Fitting a nanobody to an SCP domain-containing protein

A binder for this site on the SCP domain-containing protein from Pelagibacterium has to satisfy a chemically mixed surface. Tyrosines, small residues and charged groups lie close together across loops, strands and helices, and any polar group that is stripped of water needs a new partner. The structures here are models, so every effect on binding is a prediction and not a measurement.

The target sequence: MAPSGGGGLAPGLTARIDSPSSQMDRGAALSLVNAYRATRGTSALLADPALDAQAAQVASQYARSGTPPSVPQGARAMRLSAGYETFAETFSGWRNSPADADVLALSSARRAGLAVVYDQTSAYGTHWVLVLGE

The starting nanobody: QVQLQESGGGLVQAGGSLRLSCAASGRTSDIIAMGWFRQAPGKEREFVAAIRLSSGRTNYADSVKGRFTISRDNAKNTVYLQMNSLKPEDTAVYYCAALGPAPWPLRVAYWGQGTQVTVSS

Co-folded model of the target and the binder:
Amino acid sequence: MAPSGGGGLAPGLTARIDSPSSQMDRGAALSLVNAYRATRGTSALLADPALDAQAAQVASQYARSGTPPSVPQGARAMRLSAGYETFAETFSGWRNSPADADVLALSSARRAGLAVVYDQTSAYGTHWVLVLGE
Amino acid sequence: QVQLQESGGGLVQAGGSLRLSCAASGRTSDIIAMGWFRQAPGKEREFVAAIRLSSGRTNYADSVKGRFTISRDNAKNTVYLQMNSLKPEDTAVYYCAALGPAPWPLRVAYWGQGTQVTVSS
Repeated sequence: MAPSGGGGLAPGLTARIDSPSSQMDRGAALSLVNAYRATRGTSALLADPALDAQAAQVASQYARSGTPPSVPQGARAMRLSAGYETFAETFSGWRNSPADADVLALSSARRAGLAVVYDQTSAYGTHWVLVLGE
Repeated sequence: QVQLQESGGGLVQAGGSLRLSCAASGRTSDIIAMGWFRQAPGKEREFVAAIRLSSGRTNYADSVKGRFTISRDNAKNTVYLQMNSLKPEDTAVYYCAALGPAPWPLRVAYWGQGTQVTVSS
């Protein structure tokens, strides 16, 4: 089943990350997170290219090691996912975990970074990272 | 719960072939991917190969790419690992693994008991 968050999903949310050259639609992904935050009464997060770069570094480390990396210094929070081929799926996974869902709606967060790394030599394929900042 | 049953391990000479099988039973609807990990004595368990059950897309460790092929038979809830051009370094206990959506993040949710593969020089 497609993830919750409304009716028809933006194409970038259901596009598969299935090769090293696949690209996520960060704008669509952040809009989905912000739609959820609105249902929780928390303010929308702003895209932050520095946090995107941090998320990409974490995702690359995760892909290489196969183990979840630590939260980057200075980040308010981080969420990780591996194995799901679309952002819609990974968002649904976070939302269906109460602890992860609370982090998505963290009221002290103002900015976000997002990244995915696909690695054909990993058991998971995809490694998704959301970093939350002030 | 999901139960995984491996078969097909054994002793083989270097350059030879083996085919491992892993049958899943129980609540298999939650499984997204199945695959194989292996553990040699004194080493950490390492990824070998995995296949996504819905799409058939495969992933392989660099050390086995080109020599091993994972495949599936969804009607039987079974995956196979064809191991060709075997080397002594492939000697290990091979574990079937099922990856599911819970717990989060996606990770190995179920393990088989393992089957020994021994490659003699």

Residues are numbered sequentially along each chain, not by an antibody scheme. At the start, the binder's CDR2 supplies salt bridges and hydrogen bonds, CDR3 rests against target A82, Y84 and Y124, and framework F47 and Y60 meet the target's Q120–A123 loop. Each variant changes the current lead and is compared with it.

The first variant, N59S/R107S, ranks worse. In CDR2, N59 hydrogen-bonds to target Y118 and the Q120 backbone, while R107 in CDR3 only grazes target Y124. Serine may be too short to keep those bonds, but the variant has no reliable pose, and either change could be responsible.

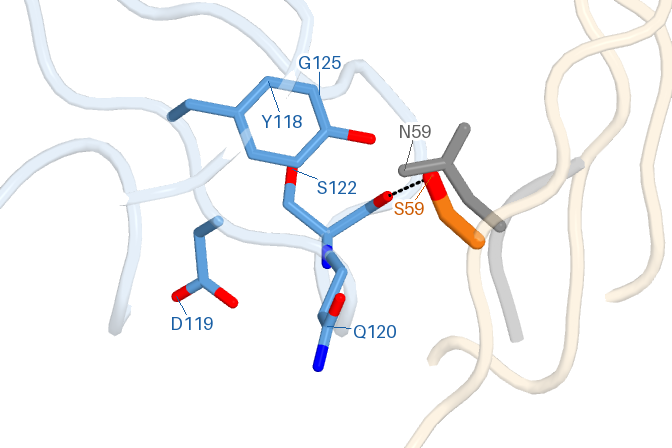
N59S near target Y118, Q120 and S122, with the old side chain gray, the new one orange and target residues blue. Only one of the repeated predictions is pictured each time, with dashes for its possible hydrogen bonds; a bond that most other predictions lack is treated as absent in the text.

P103M is predicted to bind more tightly. The CDR3 proline makes no lasting contact, whereas methionine lies against target G93 and W94. A flexible nonpolar chain plausibly suits the shallow spot that glycine leaves on a helix. This becomes the current lead.

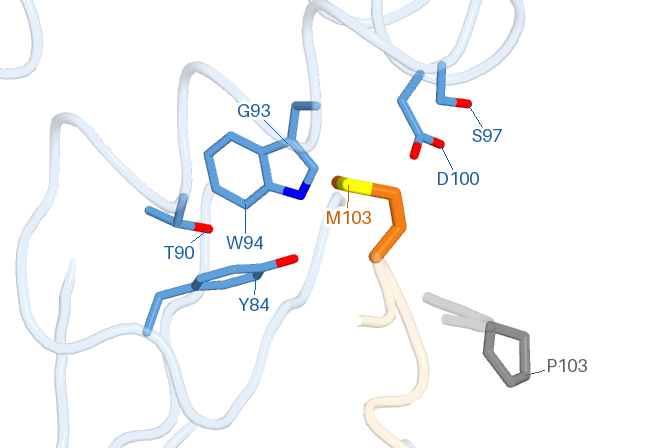
P103M near target G93 and W94, with the old binder overlaid on the new pose.

R57H/A102P/L106Y ranks far worse. It removes CDR2 salt bridges to target D18 and E85, stiffens CDR3 beside target Y84, and enlarges a leucine that touches target A82 and Y124. With no trustworthy pose, these effects cannot be separated.

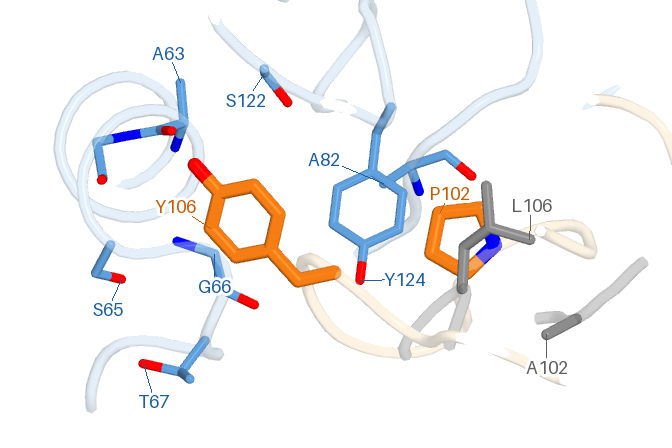
L106Y and A102P near target A82 and Y124, with the variant overlaid on the earlier pose.

R52G/W104I/R107H is expected to reduce affinity sharply. Glycine cannot replace R52's salt bridge to target E85 or its hydrogen bond to the G83 backbone. In CDR3, isoleucine offers less surface than the tryptophan lying on target P68 and L80. The binder's placement becomes uncertain, and no single change can be blamed.

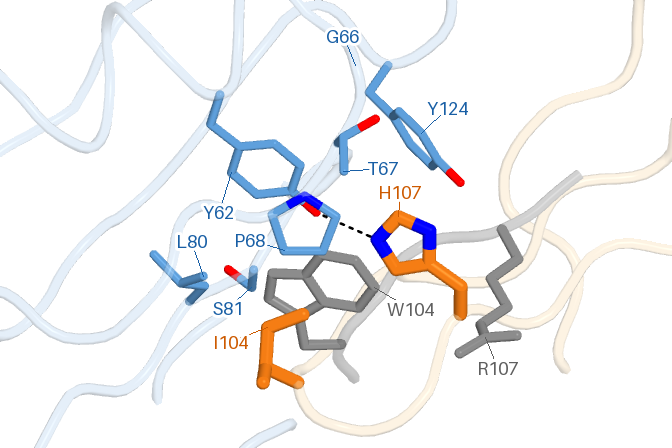
W104I and R107H near target P68, L80 and Y124.

R57N alone is predicted to be strongly deleterious, and the model finds no convincing pose. Asparagine is shorter than arginine and neutral, which suggests that reach, positive charge or both matter beside the target's acidic D18 and E85.

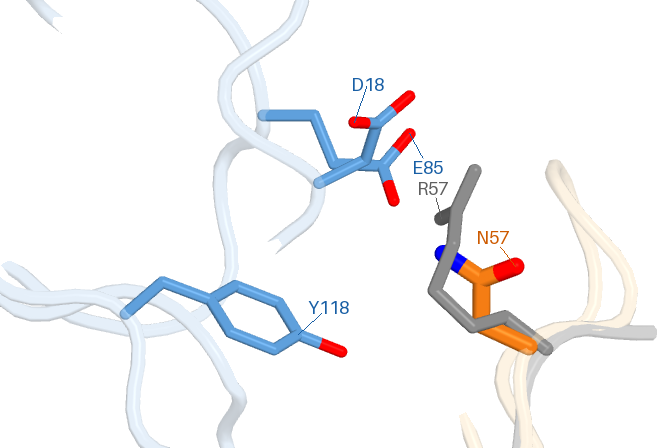
R57N near target D18 and E85, with the variant overlaid on the earlier pose.

R57K/L106N ranks far better and takes over as the current lead. Lysine stays long and positive but trades both salt bridges for a hydrogen bond to the target's D18 backbone. N106 gives up the leucine's contacts with target A82 and Y124. These contacts do not explain the gain, though they show that the design can do without those salt bridges.

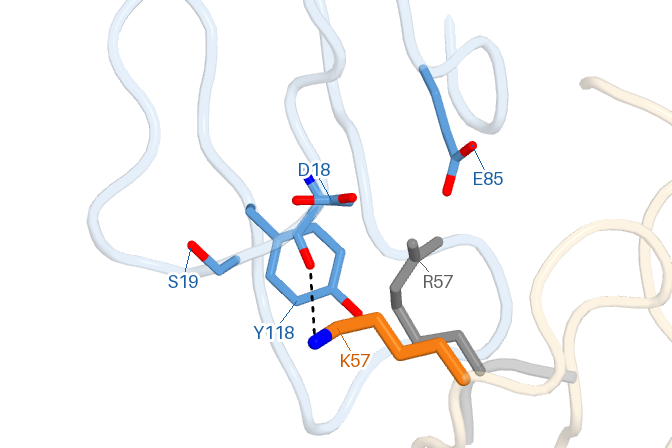
R57K near target D18, S19 and E85.

A50V/L99E/P101G is predicted to bind much more weakly, with no dependable pose. It adds bulk in CDR2 next to target A123, puts a charge where CDR3 leucine meets target Y124, and removes the proline ring from target Y84. Any of these could spoil the fit.

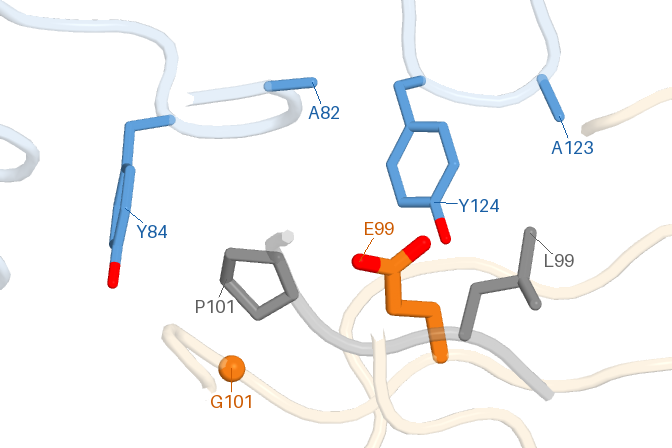
P101G and L99E near target Y84 and Y124, with the variant overlaid on the earlier pose.

N59D/W104K also ranks far worse. In the current lead, N59 hydrogen-bonds to target Y118 and the S122 backbone, and W104 leans on target P68. Aspartate cannot donate hydrogen bonds as asparagine does, and lysine lacks a flat ring, but the unresolved pose leaves the cause open.

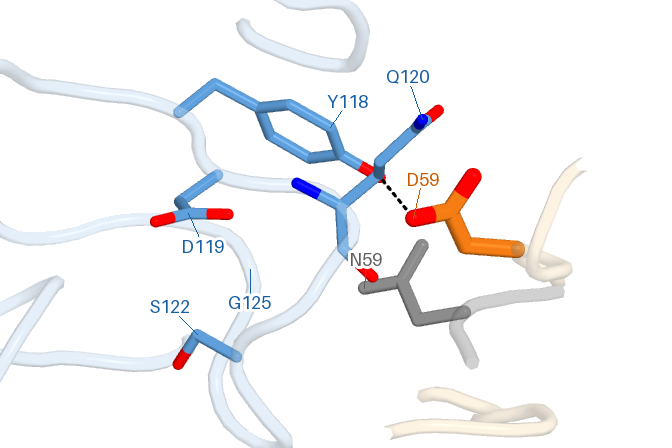
N59D near target Y118, Q120 and S122.

For S54D/P101D/M103A, the expected loss of affinity is large, and the binder has no clear placement. S54 in CDR2 has no regular partner to lose. The other changes place a charge by target Y84 and trim the methionine covering target Y84, G93 and W94, so lost nonpolar contact is a plausible cause.

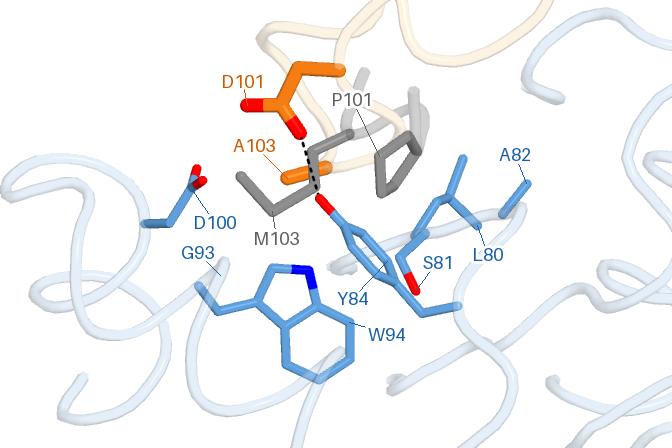
M103A and P101D near target Y84, G93 and W94.

P101Y is predicted to be neutral. Tyrosine keeps proline's contact with target Y84 and adds one with G83. One ring can apparently stand in for another here, but the current lead keeps its proline.

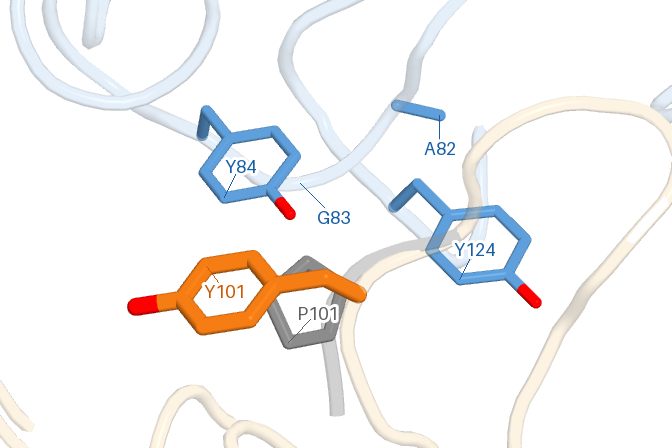
P101Y near target G83 and Y84.

N59R ranks far worse and yields no credible pose. This single change suggests that the compact amide matters: arginine is probably too long to reproduce its bonds to target Y118 and S122. That fits the earlier serine and aspartate variants, though both carried a second change.

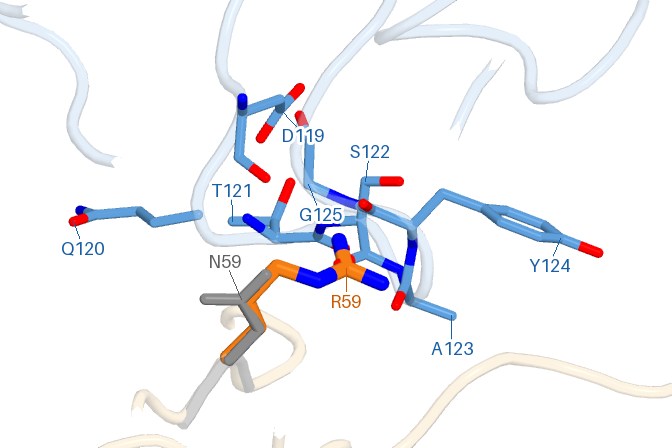
N59R near target Q120 and S122, with the variant overlaid on the earlier pose.

R52K/N106R is expected to enhance affinity and is carried forward. K52 keeps the links to target E85 and G83 and adds a hydrogen bond to the Y124 backbone. R106, unlike asparagine, reaches the target helix region, hydrogen-bonding to S97 and pairing with D100. Elsewhere, binder I32 meets target Y84, and binder S54 and S55 bond to target R16 and E85 respectively, while K57 loses its bond to target D18. Either change could drive the gain.

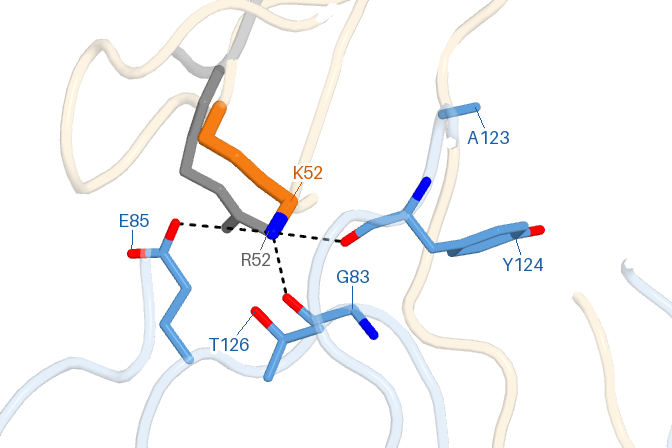
R52K near target G83, E85 and Y124.

I32A is predicted to weaken binding greatly. This CDR1 isoleucine covers target G83 and Y84, and alanine holds neither. Binder K52 also loses its snug fit against target G83 and Y124, and S54 its bond to target R16. Small gains at binder K57 and P101 do not compensate, so the isoleucine's bulk seems to support its neighbors too.

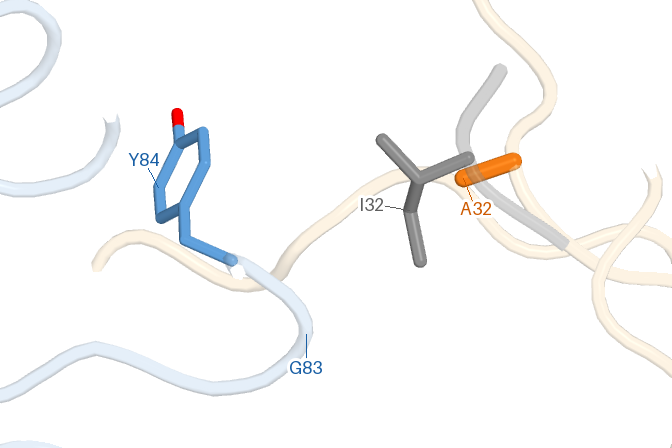
I32A near target G83 and Y84.

S54R/W104D/P105G ranks better and becomes the current lead. R54 exchanges serine's bond to target R16 for a salt bridge with E89. D104 leaves target P68 to pair with R79 and hydrogen-bond to the L80 backbone, despite the like charge of target D100 nearby. G105 only brushes target Y62 and P68, but its flexibility may let CDR3 settle along the strand. None of the three is tested alone.

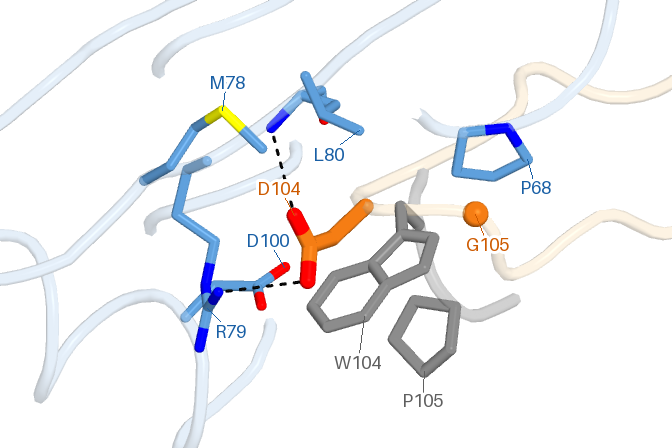
W104D and P105G near target P68, R79, L80 and D100.

R54K ranks about the same. Lysine retains the salt bridge to target E89, suggesting that either positive side chain serves. The arginine stays.

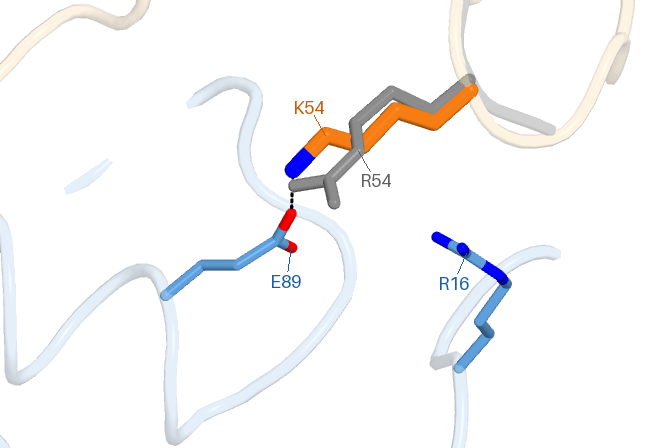
R54K near target R16 and E89.

P101M is predicted to be highly deleterious, leaving no well-defined pose. Proline rests on target Y84, and tyrosine is tolerated in an earlier lead, so being nonpolar seems insufficient. A rigid ring may fit better than a flexible chain.

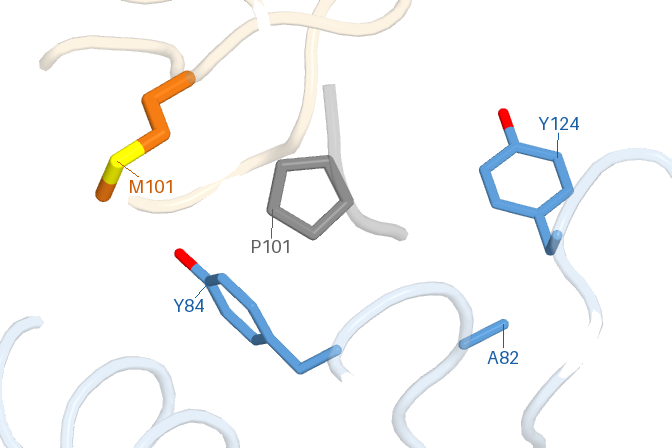
P101M near target A82, Y84 and Y124, with the variant overlaid on the earlier pose.

The best design combines R52K/S54R/R57K/P103M/W104D/P105G/L106R. It ranks far better than the start, and its modeled interface is confident.

Its sequence: QVQLQESGGGLVQAGGSLRLSCAASGRTSDIIAMGWFRQAPGKEREFVAAIKLRSGKTNYADSVKGRFTISRDNAKNTVYLQMNSLKPEDTAVYYCAALGPAMDGRRVAYWGQGTQVTVSS

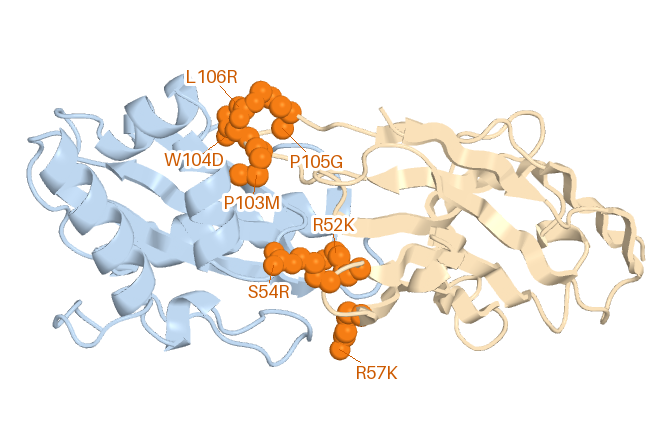
The final complex, with the target pale blue, the binder pale orange and side chains that differ from the start as orange spheres.

The predictions favor nonpolar cover around target G83, Y84, G93 and W94, supplied by a bulky I32, a ring at binder position 101 and M103. Binder L99 on target Y124 and F47 on target T121–A123 extend that cover. Around it, they favor long positive side chains on the binder: K52 for target E85, K57 near D18, arginine or lysine at 54 for E89, and R106 for D100. Binder D104 complements target R79, although most of these charged residues arrive with other changes. Backbone hydrogen bonds join binder Y60, A102 and D104 to target Q120, A82 and L80, and the small amide of binder N59 serves target Y118 and S122.

The changes most clearly disfavored in the models are shrinking I32, putting a short neutral residue at 57, replacing N59 with arginine, and swapping the ring at 101 for methionine.